How does a small protein get a grip on a mostly helical surface where oily and aromatic side chains lie among charged ones? Burying the oily groups is favorable, but any charge buried along with them gives up its water and needs a new partner. The target here is a helix-turn-helix transcriptional regulator from Rhizobium meliloti, and the binder is a nanobody, numbered sequentially rather than by an antibody scheme. All structures are predicted, and every outcome is computed from them rather than measured.

Target sequence: MRAFAQQGSTPKRGWLAAVFDRNLALAIEAMHAKAQIAWTVDELAKKAGMSRSAFAARFKVVVGQTPVAYLTEWRIHQAARLIERNADRLSVIARSIGYQSEAAFTKAFTKVMGIVPSEYRKRVSDTYGGSAAGVIAEMREAA

Starting nanobody: DVQLQASGGGSVQAGGSLRLSCVASQNNLEGYVFGWYRQVPGSQRERVALIGEDRTQYAGSVEGRFTISRDNAKNSIYLQMNNLKPEDSAVYYCRAFNFMSYWGQGTQVTVSS

In silico complex, binder last:
Amino acid sequence: MRAFAQQGSTPKRGWLAAVFDRNLALAIEAMHAKAQIAWTVDELAKKAGMSRSAFAARFKVVVGQTPVAYLTEWRIHQAARLIERNADRLSVIARSIGYQSEAAFTKAFTKVMGIVPSEYRKRVSDTYGGSAAGVIAEMREAA
Amino acid sequence: DVQLQASGGGSVQAGGSLRLSCVASQNNLEGYVFGWYRQVPGSQRERVALIGEDRTQYAGSVEGRFTISRDNAKNSIYLQMNNLKPEDSAVYYCRAFNFMSYWGQGTQVTVSS
């Protein structure tokens, strides 16, 4: 099995390895399609066609993190894209990706992105037209 | 955003061949995975083939008959479909993704017995 996950790597490195795993890809696709769902490990294992324990172990080995940690990173990257695209209130964005409170969203976003969502929005706005893509890539890799 | 245009569908008799093409709107697609999916009315979209920078994967039902390939200079992804069977009839979609996912328009493949 090919392992491209690096210690401290971003979700795109771990998801790359999982996308080519026939079983794990089904769980990844489910999380990507409906990030707002409160997925359990059991539900994701069923999507992958695996027992819960086999799924959790294999996901950790291949992806380099737990399914819950992966879902958190996916949600936050989705939120970052939404922040780039529109001026919706952060509470609205948080709910759309599965957070029940803006406080929980802010904590998760800051852990993943390294800065709070309002500062992220300000930086994207300040660099618009020049290098918004570069700012986003730099922030995502720092996570 | 990446915009994808799929083409090359058509009608063919069983045992025949078709080649699907998918052209991406932007250059520099390094790090993207590309795929072909298919959908029969009333069913969910099914993964047919994937291609990354150094590996491929196929659905068991098409392995040995279909070949996915990629031409980075032309921003194009191909699906060579040989020995086609009636059960291969579907709308085929190309997909590009690195973390975010982009889909092309469908192209119809019809295989008659």

The starting design has no reliably predicted placement on the target. A script chooses the edits, and each mutant is made from, and compared with, the best design so far.

What happens with G to H at position 52, in the binder's CDR2? The ranking stays about the same. Histidine puts a polar ring where there was no side chain, but neither version docks convincingly, and the edit is dropped.

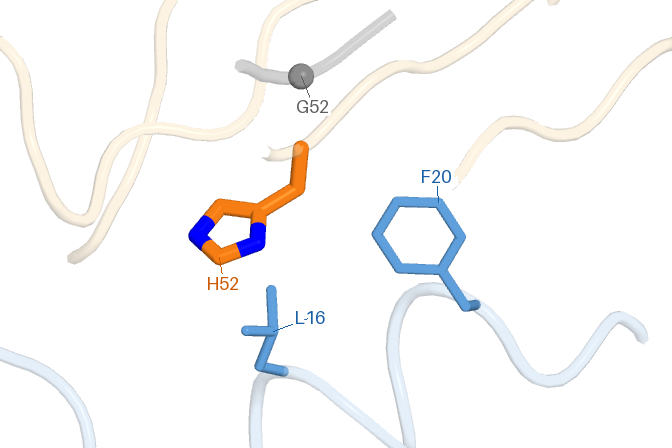
G to H at binder position 52 near target L16 and F20, with the old side chain gray, the new one orange and target residues blue. Throughout, dashed lines are the polar contacts of just the one model drawn; only those that persist from model to model count as bonds in the text.

How does the binder fare with V to F at position 33 in CDR1, R to Y at 55 in CDR2 and M to W at 100 in CDR3? This mutant ranks lower. All three edits add aromatic rings, yet its placement remains uncertain, so no contacts explain the decline.

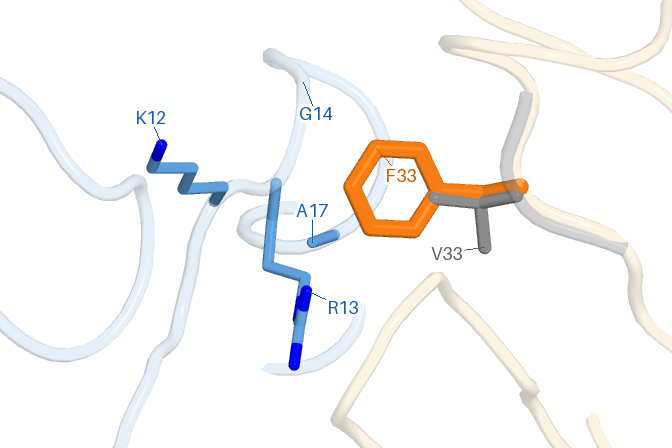
V to F at position 33, with the old binder laid onto the new pose, near target K12, R13, G14 and A17.

And D to Y at position 54, in CDR2? It comes out behind in the prediction. A small acid becomes a large neutral ring, but without a dependable model of either complex the cause is unknown.

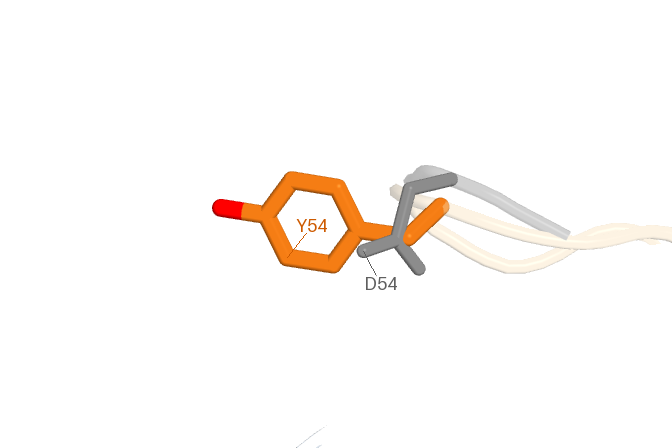
D to Y at position 54, with the old binder laid onto the new pose and no target residue close enough to draw.

What about D to G at position 54, with F to R at 97 and F to V at 99 in CDR3? The modelled interaction gets weaker. The mutant sheds an acid and two rings and gains a positive charge. It too lacks a settled pose, and the starting design stays in place.

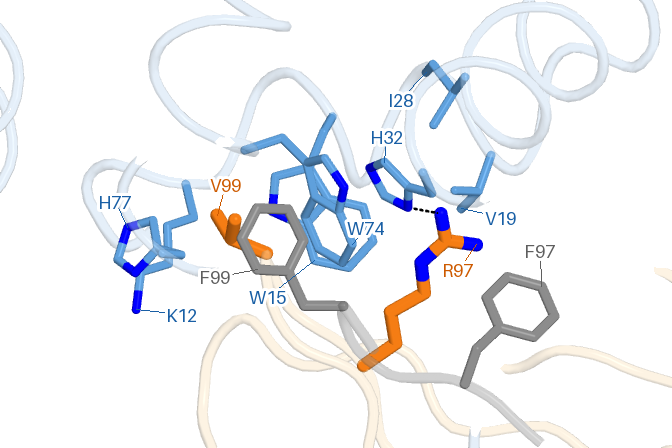
F to V at position 99 and F to R at 97, with target K12, W15, V19, I28, H32, W74 and H77.

What follows from G to F at position 52, N to D at 98 and M to F at 100? The mutant ranks higher, and a credible pose appears where there was none. Binder F52 rests against target L16 and F20. Binder F100 lies against target Q7, W74, H77, Q78 and R81, while binder D98 only grazes target Q7, G8 and W15.

Phenylalanine plausibly suits both patches, since its flat, oily ring can cover hydrophobic side chains and the nonpolar stems of polar ones. The edits arrive together, however, so none can take the credit alone. All three are carried forward.

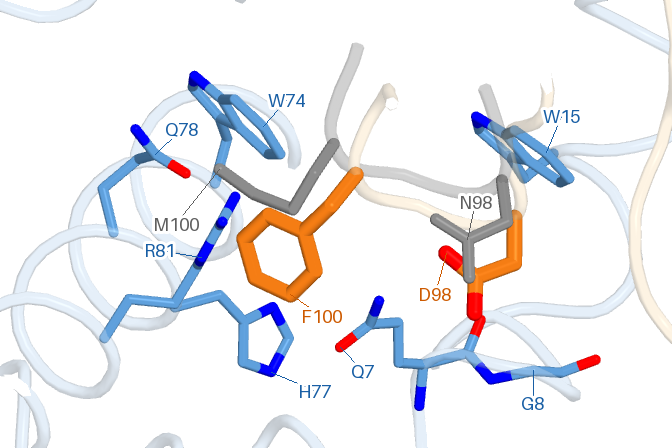
M to F at position 100 and N to D at 98, with target Q7, G8, W15, W74, H77, Q78 and R81.

What is the effect of Q to K at position 57 in CDR2, with R to I at 95 and D to S at 98 in CDR3? The mutant falls far behind in the prediction and no longer docks reliably. Binder Q57 had leaned on target F20 and hydrogen-bonded to its backbone, binder R95 had formed a salt bridge with target E29, and binder D98 had made only glancing contacts. Isoleucine cannot pair with an acid, and lysine may not reproduce the amide's bond. Either could matter, but their effects cannot be separated.

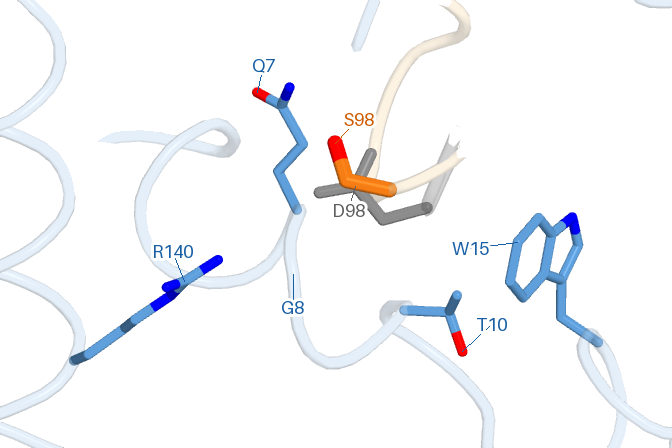
D to S at position 98, with the mutant laid onto the earlier design's pose, near target Q7, G8, T10, W15 and R140.

What does R to S at position 55 do? It ranks lower. Binder R55 had pressed against target F20, and with serine the pose becomes uncertain. Arginine's long stem and flat charged tip can both lie against an aromatic ring, which serine is probably too short to reach.

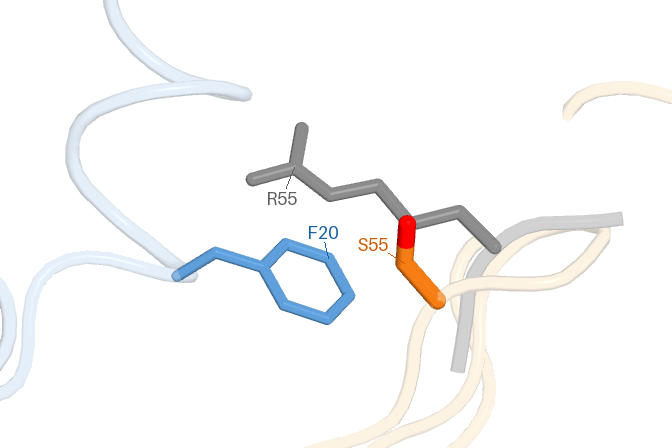
R to S at position 55, beside target F20.

How does the prediction respond to F to G at position 99? It hardly changes. Binder F99 had sat against target P11, Y70, W74 and H77, whereas glycine just brushes target W15, H32 and W74. The binder shifts, and its F97 picks up a contact with target H32, which may offset the missing ring. The best design so far keeps F99.

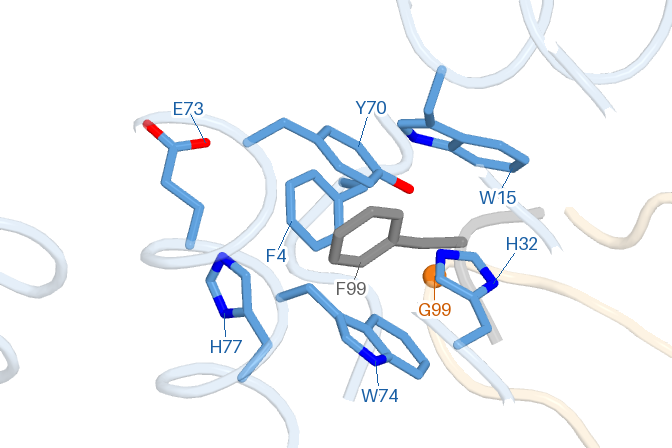
F to G at position 99, with target F4, W15, H32, Y70, E73, W74 and H77.

Suppose position 98 returns to its original residue, through D to N? The two designs rank about level. Light contact with target Q7, G8 and W15 gives way to light contact with target A5 and W15, and in the shifted pose binder F52 also meets target P11. The charge at 98 thus seems dispensable, which points to F52, F100 or both as the source of the earlier gain. D98 stays.

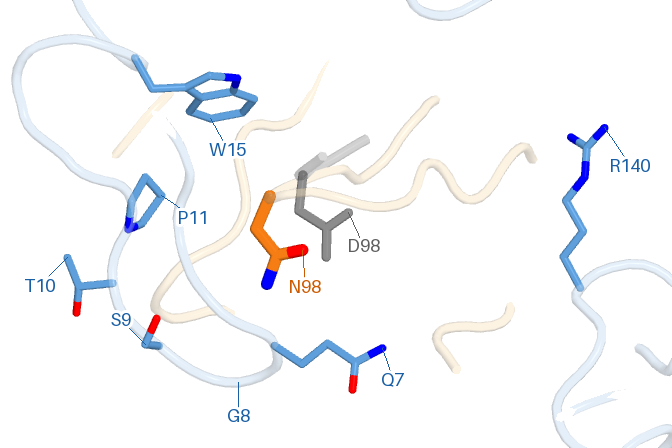
D to N at position 98, with target Q7, G8, S9, T10, P11, W15 and R140.

What comes of F to R at position 100? The modelled interaction weakens. The ring's contacts with target Q7, W74, H77, Q78 and R81 give way to a complex that cannot be placed with confidence. A likely reason is that arginine removes hydrophobic surface while bringing a positive charge close to target R81.

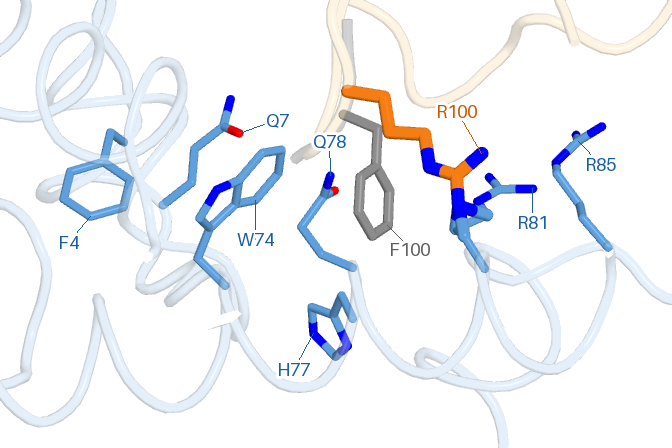
F to R at position 100, with target F4, Q7, W74, H77, Q78, R81 and R85.

How about G to N at position 31 in CDR1, T to V at 56 in CDR2 and Y to K at 102 in CDR3? This combination comes out behind in the prediction, with no dependable pose. Binder G31 had no consistent contact, binder T56 skimmed target F20, and binder Y102 skimmed target Q7 and R81. Such faint contacts explain little, though lysine near that arginine, or the loss of a flexible glycine, could contribute.

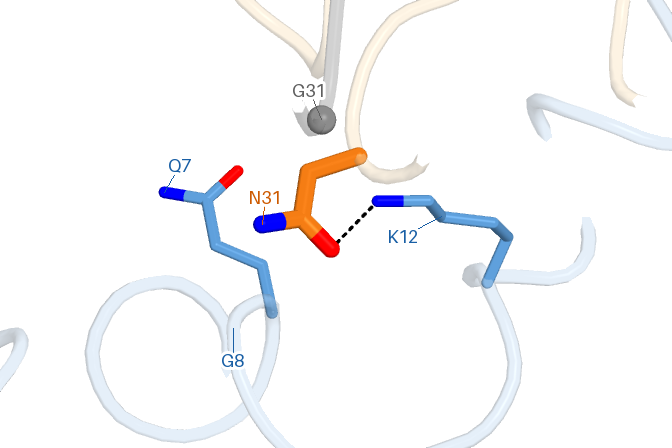
G to N at position 31, near target Q7, G8 and K12.

Where does F to W at position 99 lead? The modelled interaction gets much stronger. Phenylalanine touched target P11, Y70, W74 and H77. Tryptophan keeps the last three and adds target W15, H32 and E73. It also hydrogen-bonds to target H32 and Y70, with a further bond from its backbone to H32. Elsewhere, binder Y37 gains a hydrogen bond to target E29, and binder Q57 reaches target R22.

Since glycine and phenylalanine ranked alike here, bulk alone is a poor explanation. The larger indole, with its NH donor, seems to span this aromatic pocket and satisfy its polar groups as neither of them can. W99 joins the best design so far.

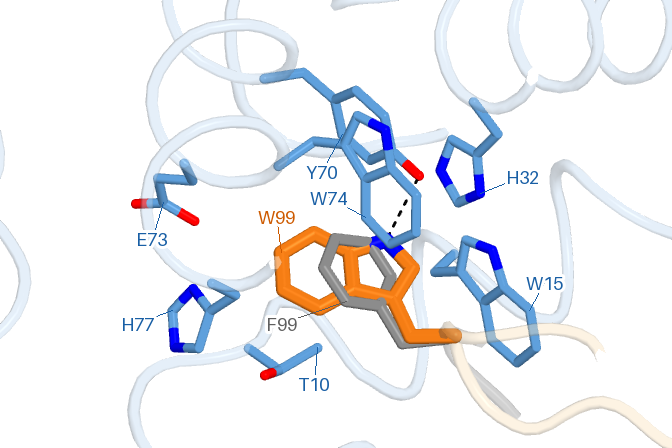
F to W at position 99, with target T10, W15, H32, Y70, E73, W74 and H77.

What does F to Y at position 52 change? The ranking is essentially unmoved. Both rings lie against target L16 and F20, and the added hydroxyl finds no hydrogen-bond partner on the target. The shared ring appears to do the work, and F52 is retained.

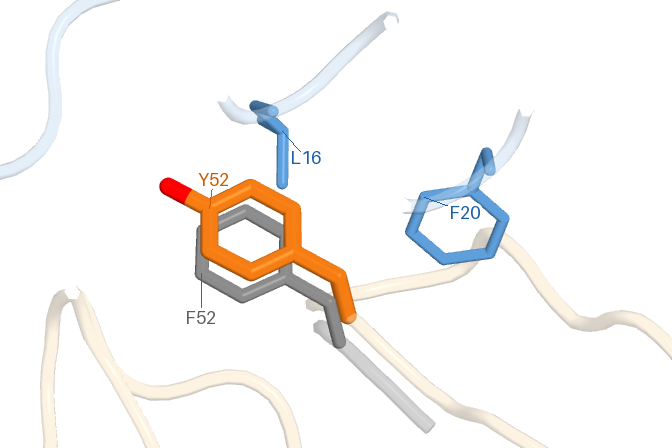
F to Y at position 52, beside target L16 and F20.

And F to M at position 97? This mutant comes out ahead in the prediction. Binder F97 touched target W15 and V19, while methionine touches only W15. Binder L50 now reaches target V19 and binder W99 reaches target P11, although the bond from binder Y37 to target E29 disappears. The slimmer, more flexible side chain may let its neighbors settle closer. M97 is carried forward.

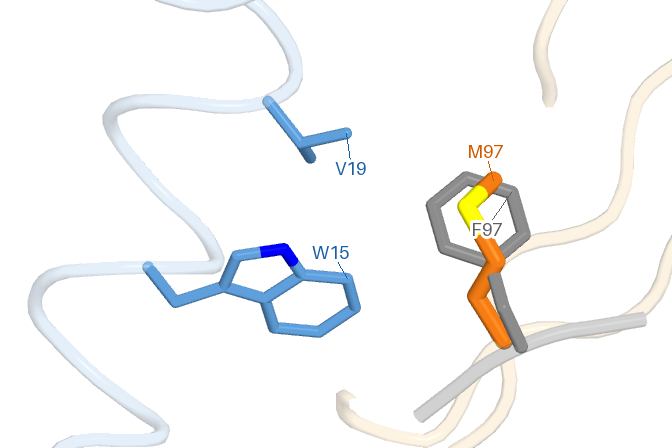
F to M at position 97, beside target W15 and V19.

What results from G to P at position 31, F to M at 52 and D to G at 98? The mutant ranks far lower and loses its defined pose. Binder G31 had grazed target K12, binder D98 had grazed target K12 and W15, and binder F52 had covered target L16 and F20. Losing that ring could be costly, but proline and glycine also alter loop flexibility, so no single edit can be blamed.

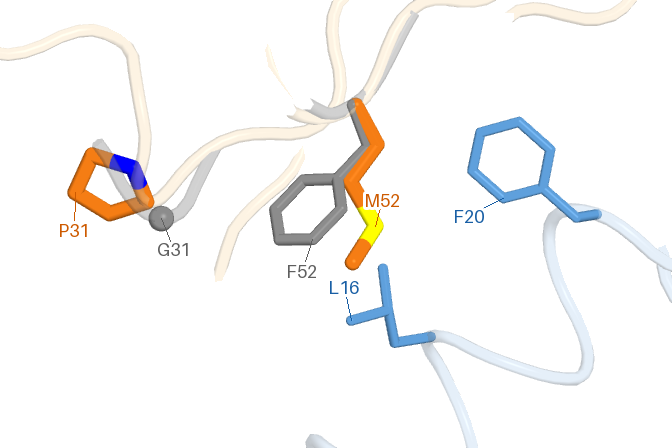
F to M at position 52 and G to P at 31, with the mutant laid onto the earlier design's pose, near target L16 and F20.

The best design overall carries F52, M97, D98, W99 and F100. It ranks far above the start and has a confidently predicted interface.

Final nanobody: DVQLQASGGGSVQAGGSLRLSCVASQNNLEGYVFGWYRQVPGSQRERVALIFEDRTQYAGSVEGRFTISRDNAKNSIYLQMNNLKPEDSAVYYCRAMDWFSYWGQGTQVTVSS

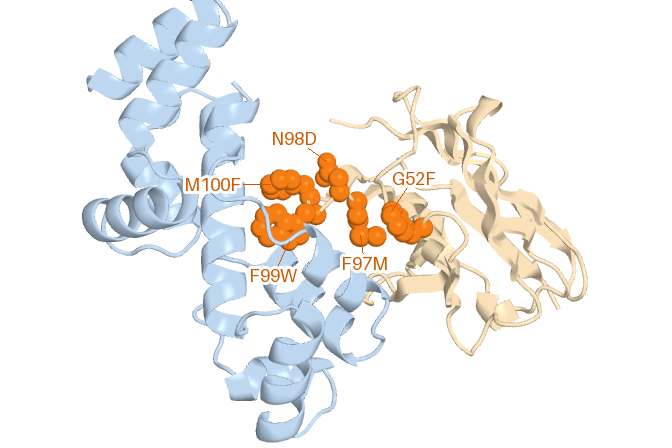
The whole final complex, with the target pale blue, the binder pale orange and side chains that differ from the start as orange spheres.

For this target, the predictions favor covering two hydrophobic regions. At one, tryptophan at binder position 99 sits among target P11, W15, Y70, E73, W74 and H77 and hydrogen-bonds to Y70, while phenylalanine at 100 covers target W74, H77, Q78 and R81. At the other, phenylalanine or tyrosine at 52 lies on target L16 and F20, flanked by binder L50 and R55. Between them, a flexible methionine at 97 is preferred to phenylalanine against target W15.

Polar partners complete the modelled interface, though none is tested alone. Binder R47 and R95 pair with target E29, binder Q57 bonds to the backbone of target F20, and binder Y58 bonds through its backbone to target R22. Binder D1 pairs with target R81 and R85, and binder Y102 bonds to target R81. Position 98 accepts either aspartate or asparagine. The predictions argue against arginine at 100, against shortening R55 to serine, and for caution with combined edits that remove the ring at 52 or the polar contacts at 57 and 95.